Mutational analysis of a minibinder against a serine protease

The site on this serine protease mixes charged, aromatic and aliphatic side chains across strands, helices and loops. A binder must cover the nonpolar groups while compensating the polar ones for the water they lose. All structures and outcomes described here come from computation, not experiment.

Target sequence: MAIIPDFFLNAVVALGIDGGDGKKHWIGTGFIVGRKEIDNPNLSTYYIITNKHVIEQQKYVYIRFNSLGGELVKDYRISLYDSMGVPMFSAHPHDKTDIIALQILPQTLINDKSIWGAFDLADHALTLEQMQNTGVNEGSLVYALGFPMDLVAPIKVPICRLGCISRVTDAFLLKKGTPIFLVDAQTFPGNSGGPIVSRPEHISIGGTPSNTSANLIGILSAYIPYRETLYSRQTGRDRMIQEENSGLTIVHPVDRIKEVVELEWARIETQKKAANNVATLPAPQATKEEVAV

Starting binder, 86 residues: GKPVPSSILLKFADGSSLYINAAFMTDEAKKAFIEAAKEHNKEIAKVKDEAEKQKLLNAFTDKLLEIQAKYYGNGQLLNFWFSTAR

A model of the two together, with the target as the first chain:
């Protein structure tokens, strides 16, 4: 029996760019979330979530979905900007909140029979308040899901890294702003933009709540460097600064993910209304027109 | 008249494909996307250098965005997805 549902693993994608040498360079991680329609909760819109810094300076990106090997790997290329140079995604408005959301239409993935999944923001995610109320706090075990940069293989499944919440209580106490929390996990630069998922807890210390579900709790942004100044004992002077990975990573909570998803949803809805046409949802069909060129 | 398909899949000789998904696909827009894809296929076949192929792919992507802007405006949701064979 799996601790993490398979569709959580299938929601995690690798993000890449053209390398200039005909090869793709994998620069980070992203994941898909679902937003239920208010008027029809059986319908959802879907979004790729990643860090601002992962897609910064990029006009085009490749999205690689999971594969089981022995089959052709499918990479999807998208433009991040329209023909007028306007972004086709939304960034969180707070400068230090390192999140973007880009709406996708999963019909392409369905038609290609690609392996994909999504975290439902209503059913699979915990906000800071929900984390506090369910006992997901300091010492709670978590998984960081992502792709190391140069991992090339016929099987593209995200790497799962075990960690724990190092500090979140200060985020629970803040009433304003965009608080972060800290996770102790050994992550790689390619983990940026990947999801942090709580580990189900079936045993707790008496008198404490427990969360028996795996839930999305945030997006990984960056590690905190450990810096060490090397001194000469004879002179008492600094000689160099050495920087290492401290094992602590910065995580933006689901609250911030929901905020940017709402902005992206609103951006698309405004565009539909401005088009002044009969606005319909894309009509996913079992059939489509195929043309050999 | 007959319903307009909601999507079009363009298949290239190298096994790659381009899926264009729009709420409405007029015959004029469909013809424009197909014409651009045929021109790209001709130009890419003349080139062996990978850096030149990337330039052609970028130009093709930009042309698709121009067609989108012409027929749908920049406010309509269109995702240009290239499925590549490996």
């Amino acid at each position: 029996m799996a601790i993490i549902p398979d569709f959580f693993l299938n929601a995690v994608v690798a993000l890449g760019i053209d390398g200039g040498d005909g090869k793709k360079h994998w620069i980070g991680t992203g994941f898909i979330v679902g937003r239920k329609e208010i008027d029809n909760p059986n319908l959802s819109t879907y979004y790729i979530i990643t860090n601002k810094h992962v897609i910064e300076q990029q006009k085009y990106v490749y999205i690689r979905f999971n594969s089981l090997g022995g089959e052709l790997v499918k990479d999807y290329r998208i433009s991040l900007y329209d023909s007028m140079g306007v972004p086709m995604f939304s960034a969180h408005p707070h400068d230090k909140t390192d999140i973007i959301a880009l709406q996708i239409l999963p019909q392409t993935l369905i038609n290609d029979k690609s392996i994909w999944g999504a975290f439902d923001l209503a059913d699979h995610a915990l906000t800071l308040e929900q984390m506090q109320n369910t006992g997901v706090n300091e010492g709670s075990l978590v998984y960081a899901l992502g792709f190391p940069m140069d991992l090339v293989a016929p099987i593209k499944v995200p790497i799962c890294r075990l960690g724990c919440i190092s500090r979140v209580t200060d985020a629970f106490l803040l009433k304003k702003g965009t608080p972060i929390f800290l996770v102790d996990a050994q992550t790689f630069p390619g983990n940026s933009g990947g999801p942090i998922v709580s580990r189900p807890e079936h045993i707790s210390i008496g008198g404490t709540p427990s969360n028996t579900s795996a839930n999305l709790i945030g997006i990984l942004s960056a590690y905190i460097p450990y810096r060490e100044t090397l001194y000469s004992r004879q002179t008492g002077r600094d000689r160099m600064i050495q920087e290492e990975n401290s094992g602590l990573t910065i995580v933006h909570p689901v609250d911030r993910i929901k905020e940017v998803v709402e902005l992206e949803w609103a951006r698309i809805e405004t565009q539909k209304k401005a088009a002044n046409n009969v606005a319909t949802l894309p009509a996913p069909q079992a059939t489509k027109e195929e043309v050999a060129v | 008249g007959k319903p307009v398909p909601s999507s079009i899949l363009l298949k290239f000789a190298d096994g790659s494909s381009l899926y264009i998904n729009a709420a409405f696909m007029t015959d004029e827009a469909k013809k424009a996307f197909i014409e651009a894809a045929k021109e790209h296929n001709k130009e890419i076949a003349k080139v062996k250098d990978e850096a030149e192929k990337q330039k052609l792919l970028n130009a093709f992507t930009d042309k698709l965005l121009e067609i989108q802007a012409k027929y749908y405006g920049n406010g309509q949701l269109l995702n240009f997805w290239f499925s590549t064979a490996r």

Each variant is made from the best design so far and compared with it, and only gains are carried forward. Mutated residues belong to the binder, and the partners they contact belong to the target.

K30N/W81A replaces Lys30, which forms a salt bridge with Glu289, and Trp81, which grazes Tyr76, Arg77 and Ile78. The result is a large predicted loss. No reliable bound arrangement emerges, so the cause could be the missing charge, the missing ring or both.

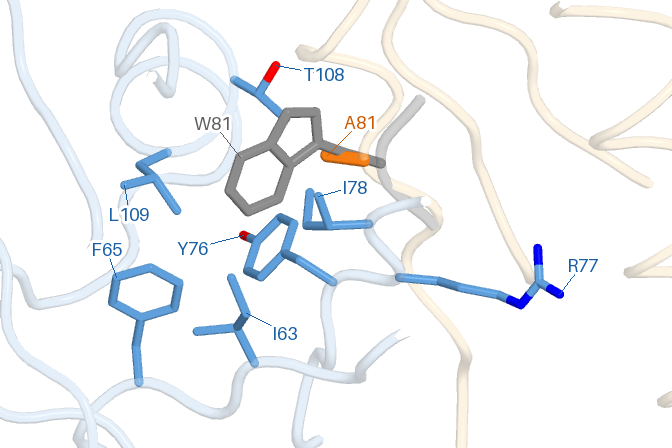
W81A near target Phe65, Tyr76 and Ile78, with the old side chain gray, the new one orange and target residues blue. These views use one predicted model apiece and draw its polar contacts as dashes; only those that persist from model to model count as bonds in the text.

F12Y/Q54A alters Phe12, which rests against Val293, and Gln54, which contacts Asp18 and hydrogen-bonds to the Gly20 backbone. The pair is expected to hurt. Both new residues keep the packing, but alanine cannot make the hydrogen bond, a plausible cost alongside any from the added hydroxyl.

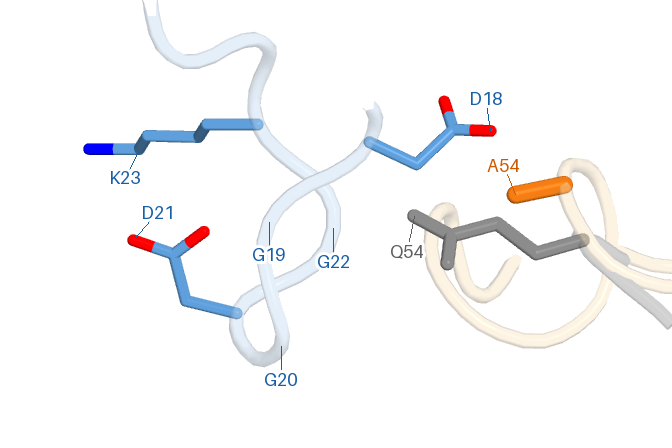
Q54A near target Asp18 and Gly20.

F24L changes a loop residue that only brushes Thr280. It is predicted to be tolerated, without a gain. Leu24 lies against Leu281, suggesting that an aliphatic group serves here as well as a ring.

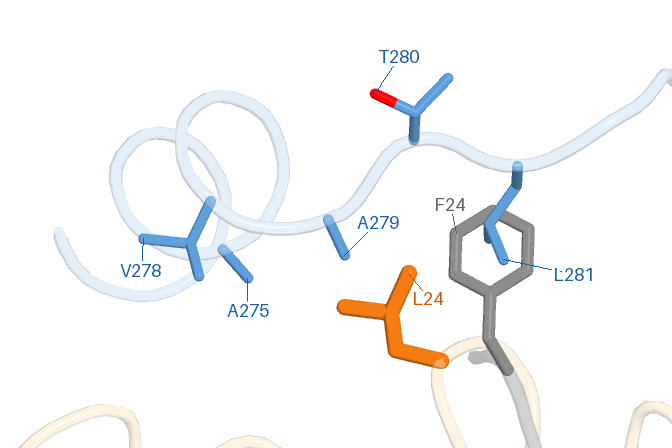
F24L near target Thr280 and Leu281.

A37I/Q76Y enlarges Ala37, which contacts Val293, and Gln76, which skims Gln271 and Ala275. This is predicted to weaken binding. Tyr76 now engages both its neighbors and Ile37 still meets Val293, but binder Lys38 and Ile8 lose packing on Val293 and Glu289, respectively. Crowding along the target's terminal strand may be responsible.

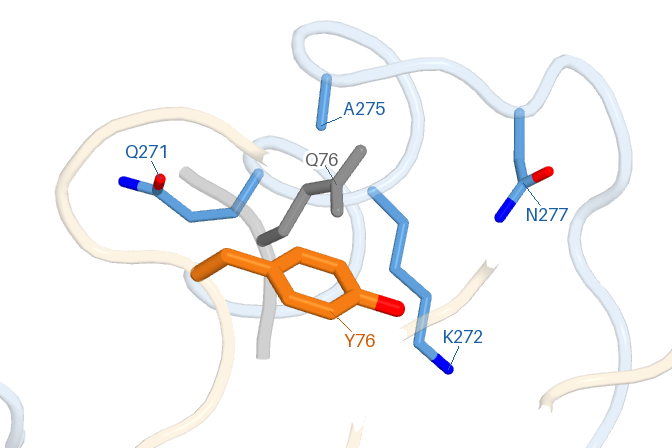
Q76Y near target Gln271 and Ala275.

I8L reshapes a first-strand residue lying against Glu289 and Val291. It brings a predicted gain and is kept. Leu8 touches only Glu289, while binder Ser6 gains a hydrogen bond to the Thr287 backbone. Moving the side-chain branch outward may let the paired strands settle better.

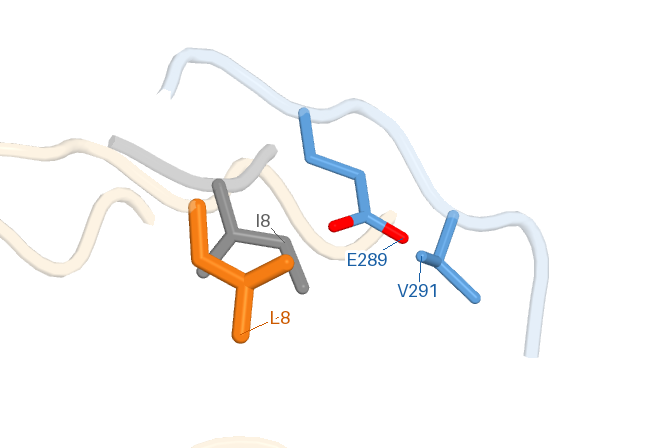
I8L near target Glu289 and Val291.

In the second helix, L57M/E66D changes Leu57, which leans on Arg77, and Glu66, which scarcely reaches Ser83. The variant is predicted to be damaging. The contacts stay the same and do not explain the loss.

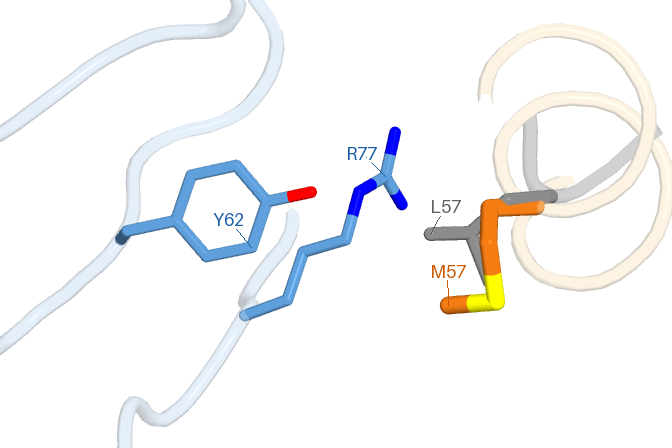
L57M near target Tyr62 and Arg77.

L77H/F82Y replaces Leu77, currently without a steady partner, and Phe82, in marginal contact with Asp75 and Tyr76. The combination is predicted to strengthen binding, and both mutations are retained. His77 meets Ile268, while Tyr82 packs against target Arg77 and pairs with its backbone. Better seating of the binder's third strand is a possible reason, though neither mutation is tested alone.

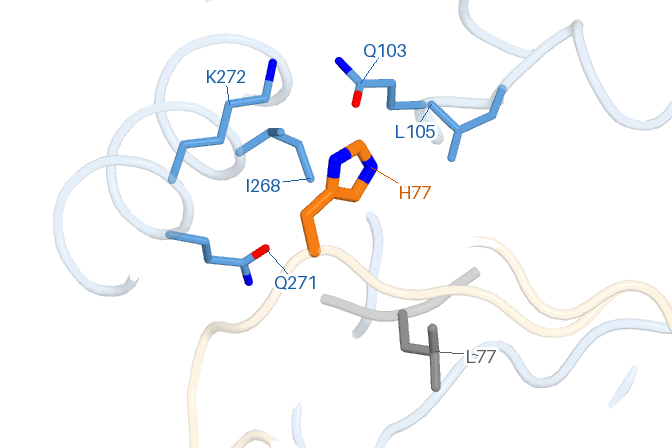
L77H near target Ile268 and Gln271, with the old binder laid onto the new pose.

N41D puts a charge on a residue that touches Val293 and hydrogen-bonds to its backbone. The predicted effect is neutral. Asp41 keeps the packing but not the bond, which may be dispensable or offset by a new one from binder Asn74 to target Ser83.

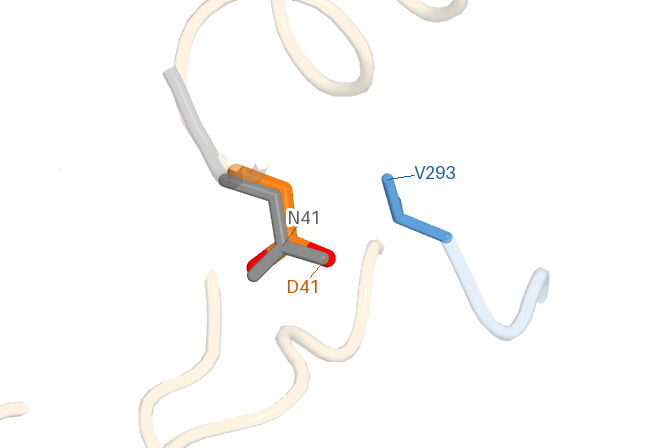
N41D near target Val293.

Q54E/A69G alters Gln54, now hydrogen-bonded to Asp18 and touching Gly22, and Ala69, which grazes Ser83. The pair is predicted to be tolerated, with no advantage. Glu54 gains a salt bridge with Arg77 and a hydrogen bond to Tyr62, but repulsion from Asp18 may cancel the benefit.

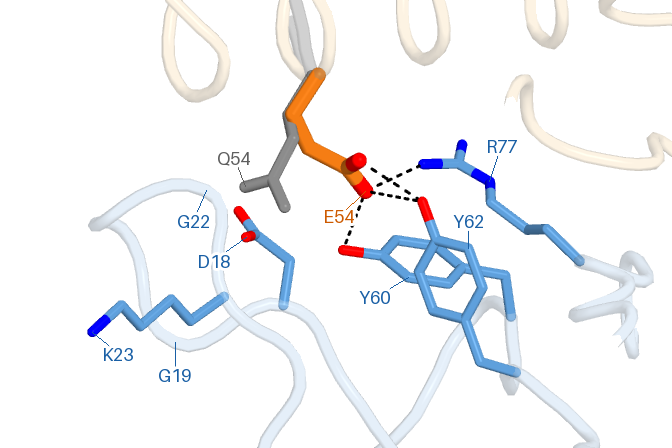
Q54E near target Asp18, Tyr62 and Arg77.

F24R replaces a ring that now rests on Leu281. A predicted loss follows. Arg24 makes only glancing contacts, and binder Gln76 and Tyr82 lose packing. Since leucine is tolerated, this position appears to prefer a nonpolar side chain.

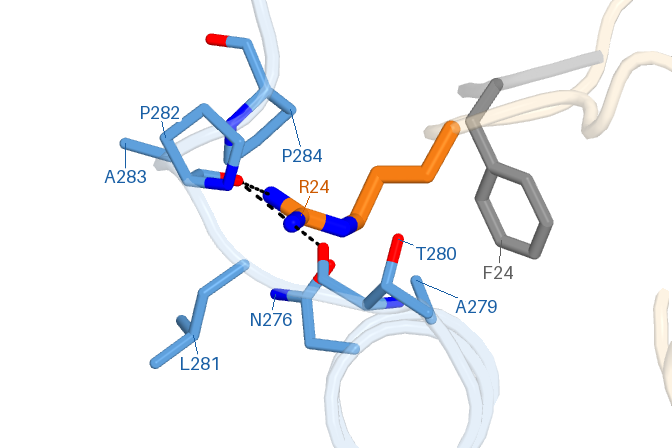
F24R near target Asn276, Ala279 and Leu281.

Y19F/L57K changes Tyr19, which lies against Thr108 and Asp112, and Leu57, which contacts Arg77. It is predicted to be severely damaging. Phe19 trades Asp112 for Asn111, Lys57 hardly reaches the target, and packing elsewhere is lost. Lysine may be repelled by Arg77, and removing the hydroxyl near Asp112 could add to the cost.

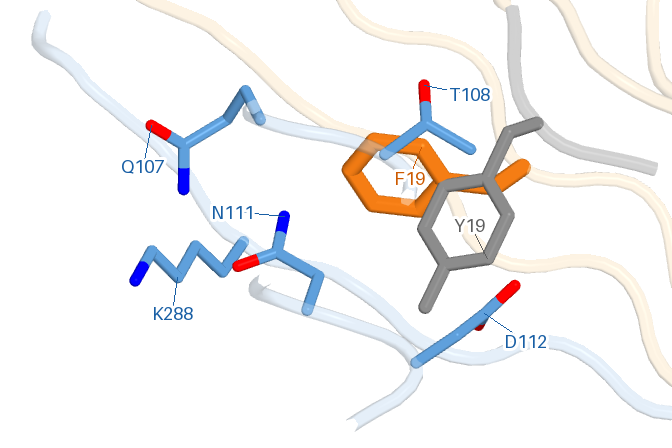
Y19F near target Thr108, Asn111 and Asp112.

R86N shortens the terminal arginine, which touches Leu72, forms a salt bridge with Asp112 and sits near Lys74. Predicted binding is essentially unchanged. Asn86 only brushes Leu72, so the loss of an attraction may be balanced by relief from a repulsion.

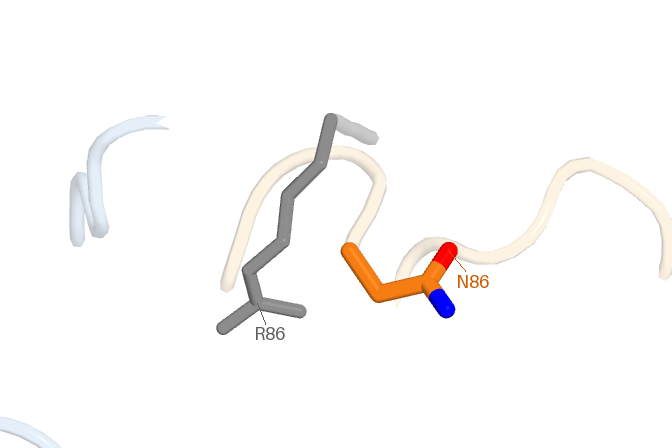
R86N, with the old binder laid onto the new pose and no target residue close enough to draw.

D62N/E66Y neutralizes Asp62, which pairs with Lys59 and hydrogen-bonds to Tyr60, and Glu66, at the fringe of Ser83. These mutations are expected to hurt. Asn62 loses both interactions and Tyr66 stays peripheral, making the broken polar contacts the likelier cause.

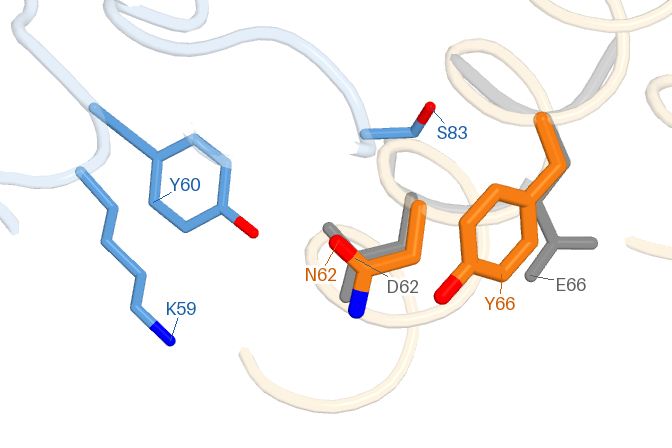
D62N/E66Y near target Lys59, Tyr60 and Ser83.

S7Y/T61Q replaces Ser7, whose backbone pairs with Thr287 and Glu289, and Thr61, which touches Tyr60 and hydrogen-bonds to Arg77. The variant is predicted to be advantageous and is carried forward. Tyr7 keeps the pairing, packs against Asn111 and Lys288, and hydrogen-bonds to Asn111. Gln61 adds packing on Arg77 and a hydrogen bond to Ser79. Longer reach may help at either position.

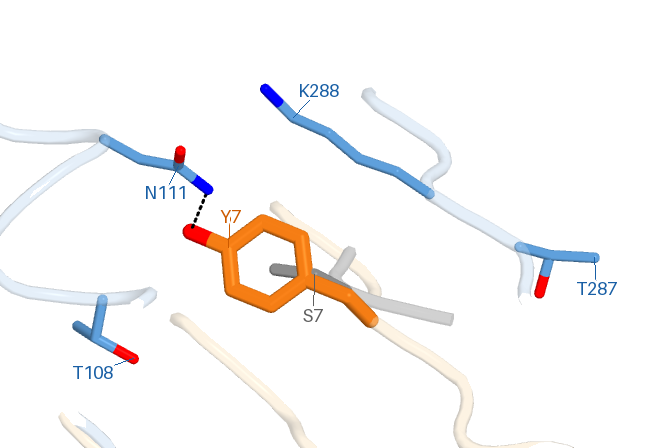
S7Y near target Asn111, Thr287 and Lys288.

N58F/S83F puts rings in place of Asn58, which contacts Tyr60 and hydrogen-bonds to Arg77, and binder Ser83, which sits against Tyr76. This is predicted to weaken binding greatly. The complex cannot be modelled with confidence, perhaps because one or both rings are too bulky to fit.

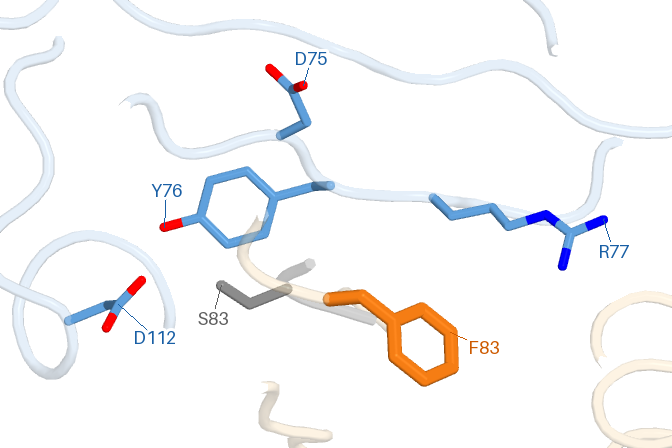
S83F near target Asp75, Tyr76 and Arg77.

V4I/Q61R changes Val4, which touches Pro284, and Gln61, which engages Tyr60, Arg77 and Ser79. The predicted loss is large. Ile4 shifts to Ala286, while Arg61 loses the glutamine's hydrogen bonds and lies near Arg77. Binder Asn58 and Asp62 also lose contacts with Tyr60, suggesting that charge repulsion unsettles the helix.

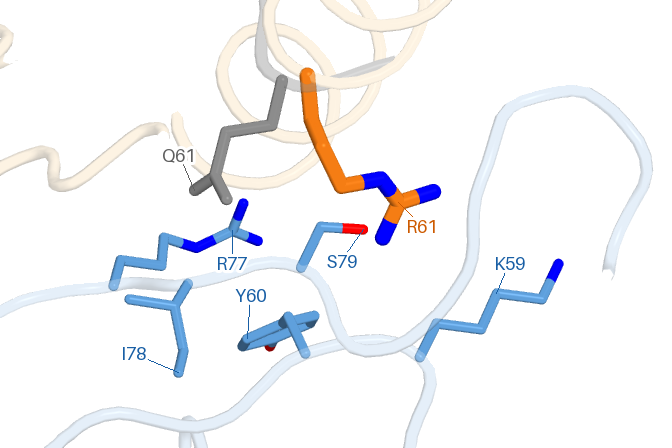
Q61R near target Tyr60, Arg77 and Ser79.

The best design overall carries S7Y/I8L/T61Q/L77H/F82Y. It shows a large predicted gain over the start and has a confidently modelled interface.

Final sequence: GKPVPSYLLLKFADGSSLYINAAFMTDEAKKAFIEAAKEHNKEIAKVKDEAEKQKLLNAFQDKLLEIQAKYYGNGQHLNFWYSTAR

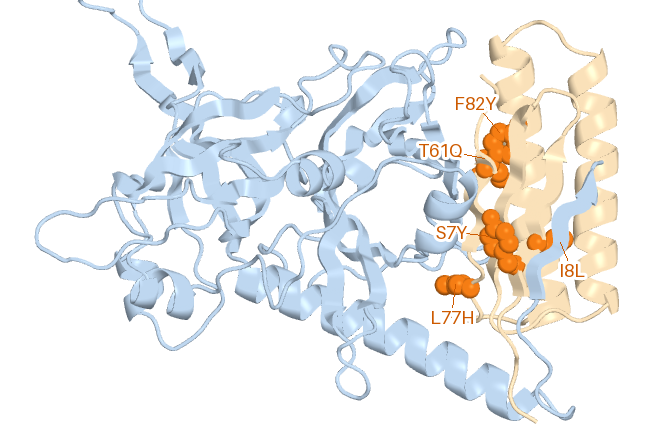
The final complex, with the target pale blue, the binder pale orange and side chains that differ from the start as orange spheres.

The predictions favor a binder that pairs backbones with two target strands. Binder residues 7 to 11 run along target Thr287 to Val293, with leucine preferred to isoleucine at position 8 and Tyr7 reaching target Asn111. Binder Lys11 and Lys30 complement target Glu290 and Glu289. Binder Tyr82 and Thr84 pair with target Arg77 and Asp75, and in the final model the neighboring Trp81 covers a hydrophobic patch that includes target Ile63, Phe65, Tyr76 and Ile78. Binder His77 hydrogen-bonds to target Asp82 and Arg267, and binder Tyr19 to target Asp112.

Around target Arg77 and Tyr60, the favored binder helix offers leucine at 57 and neutral amides at 58 and 61, flanked by a hydrogen-bonding side chain at 54 and an acid at 62 for target Lys59. The predictions argue against positive charge at binder positions 24, 57 and 61 and against bulky rings at 58 and 83. Apart from those at positions 8 and 24, these preferences rest on paired mutations or modelled contacts and remain tentative.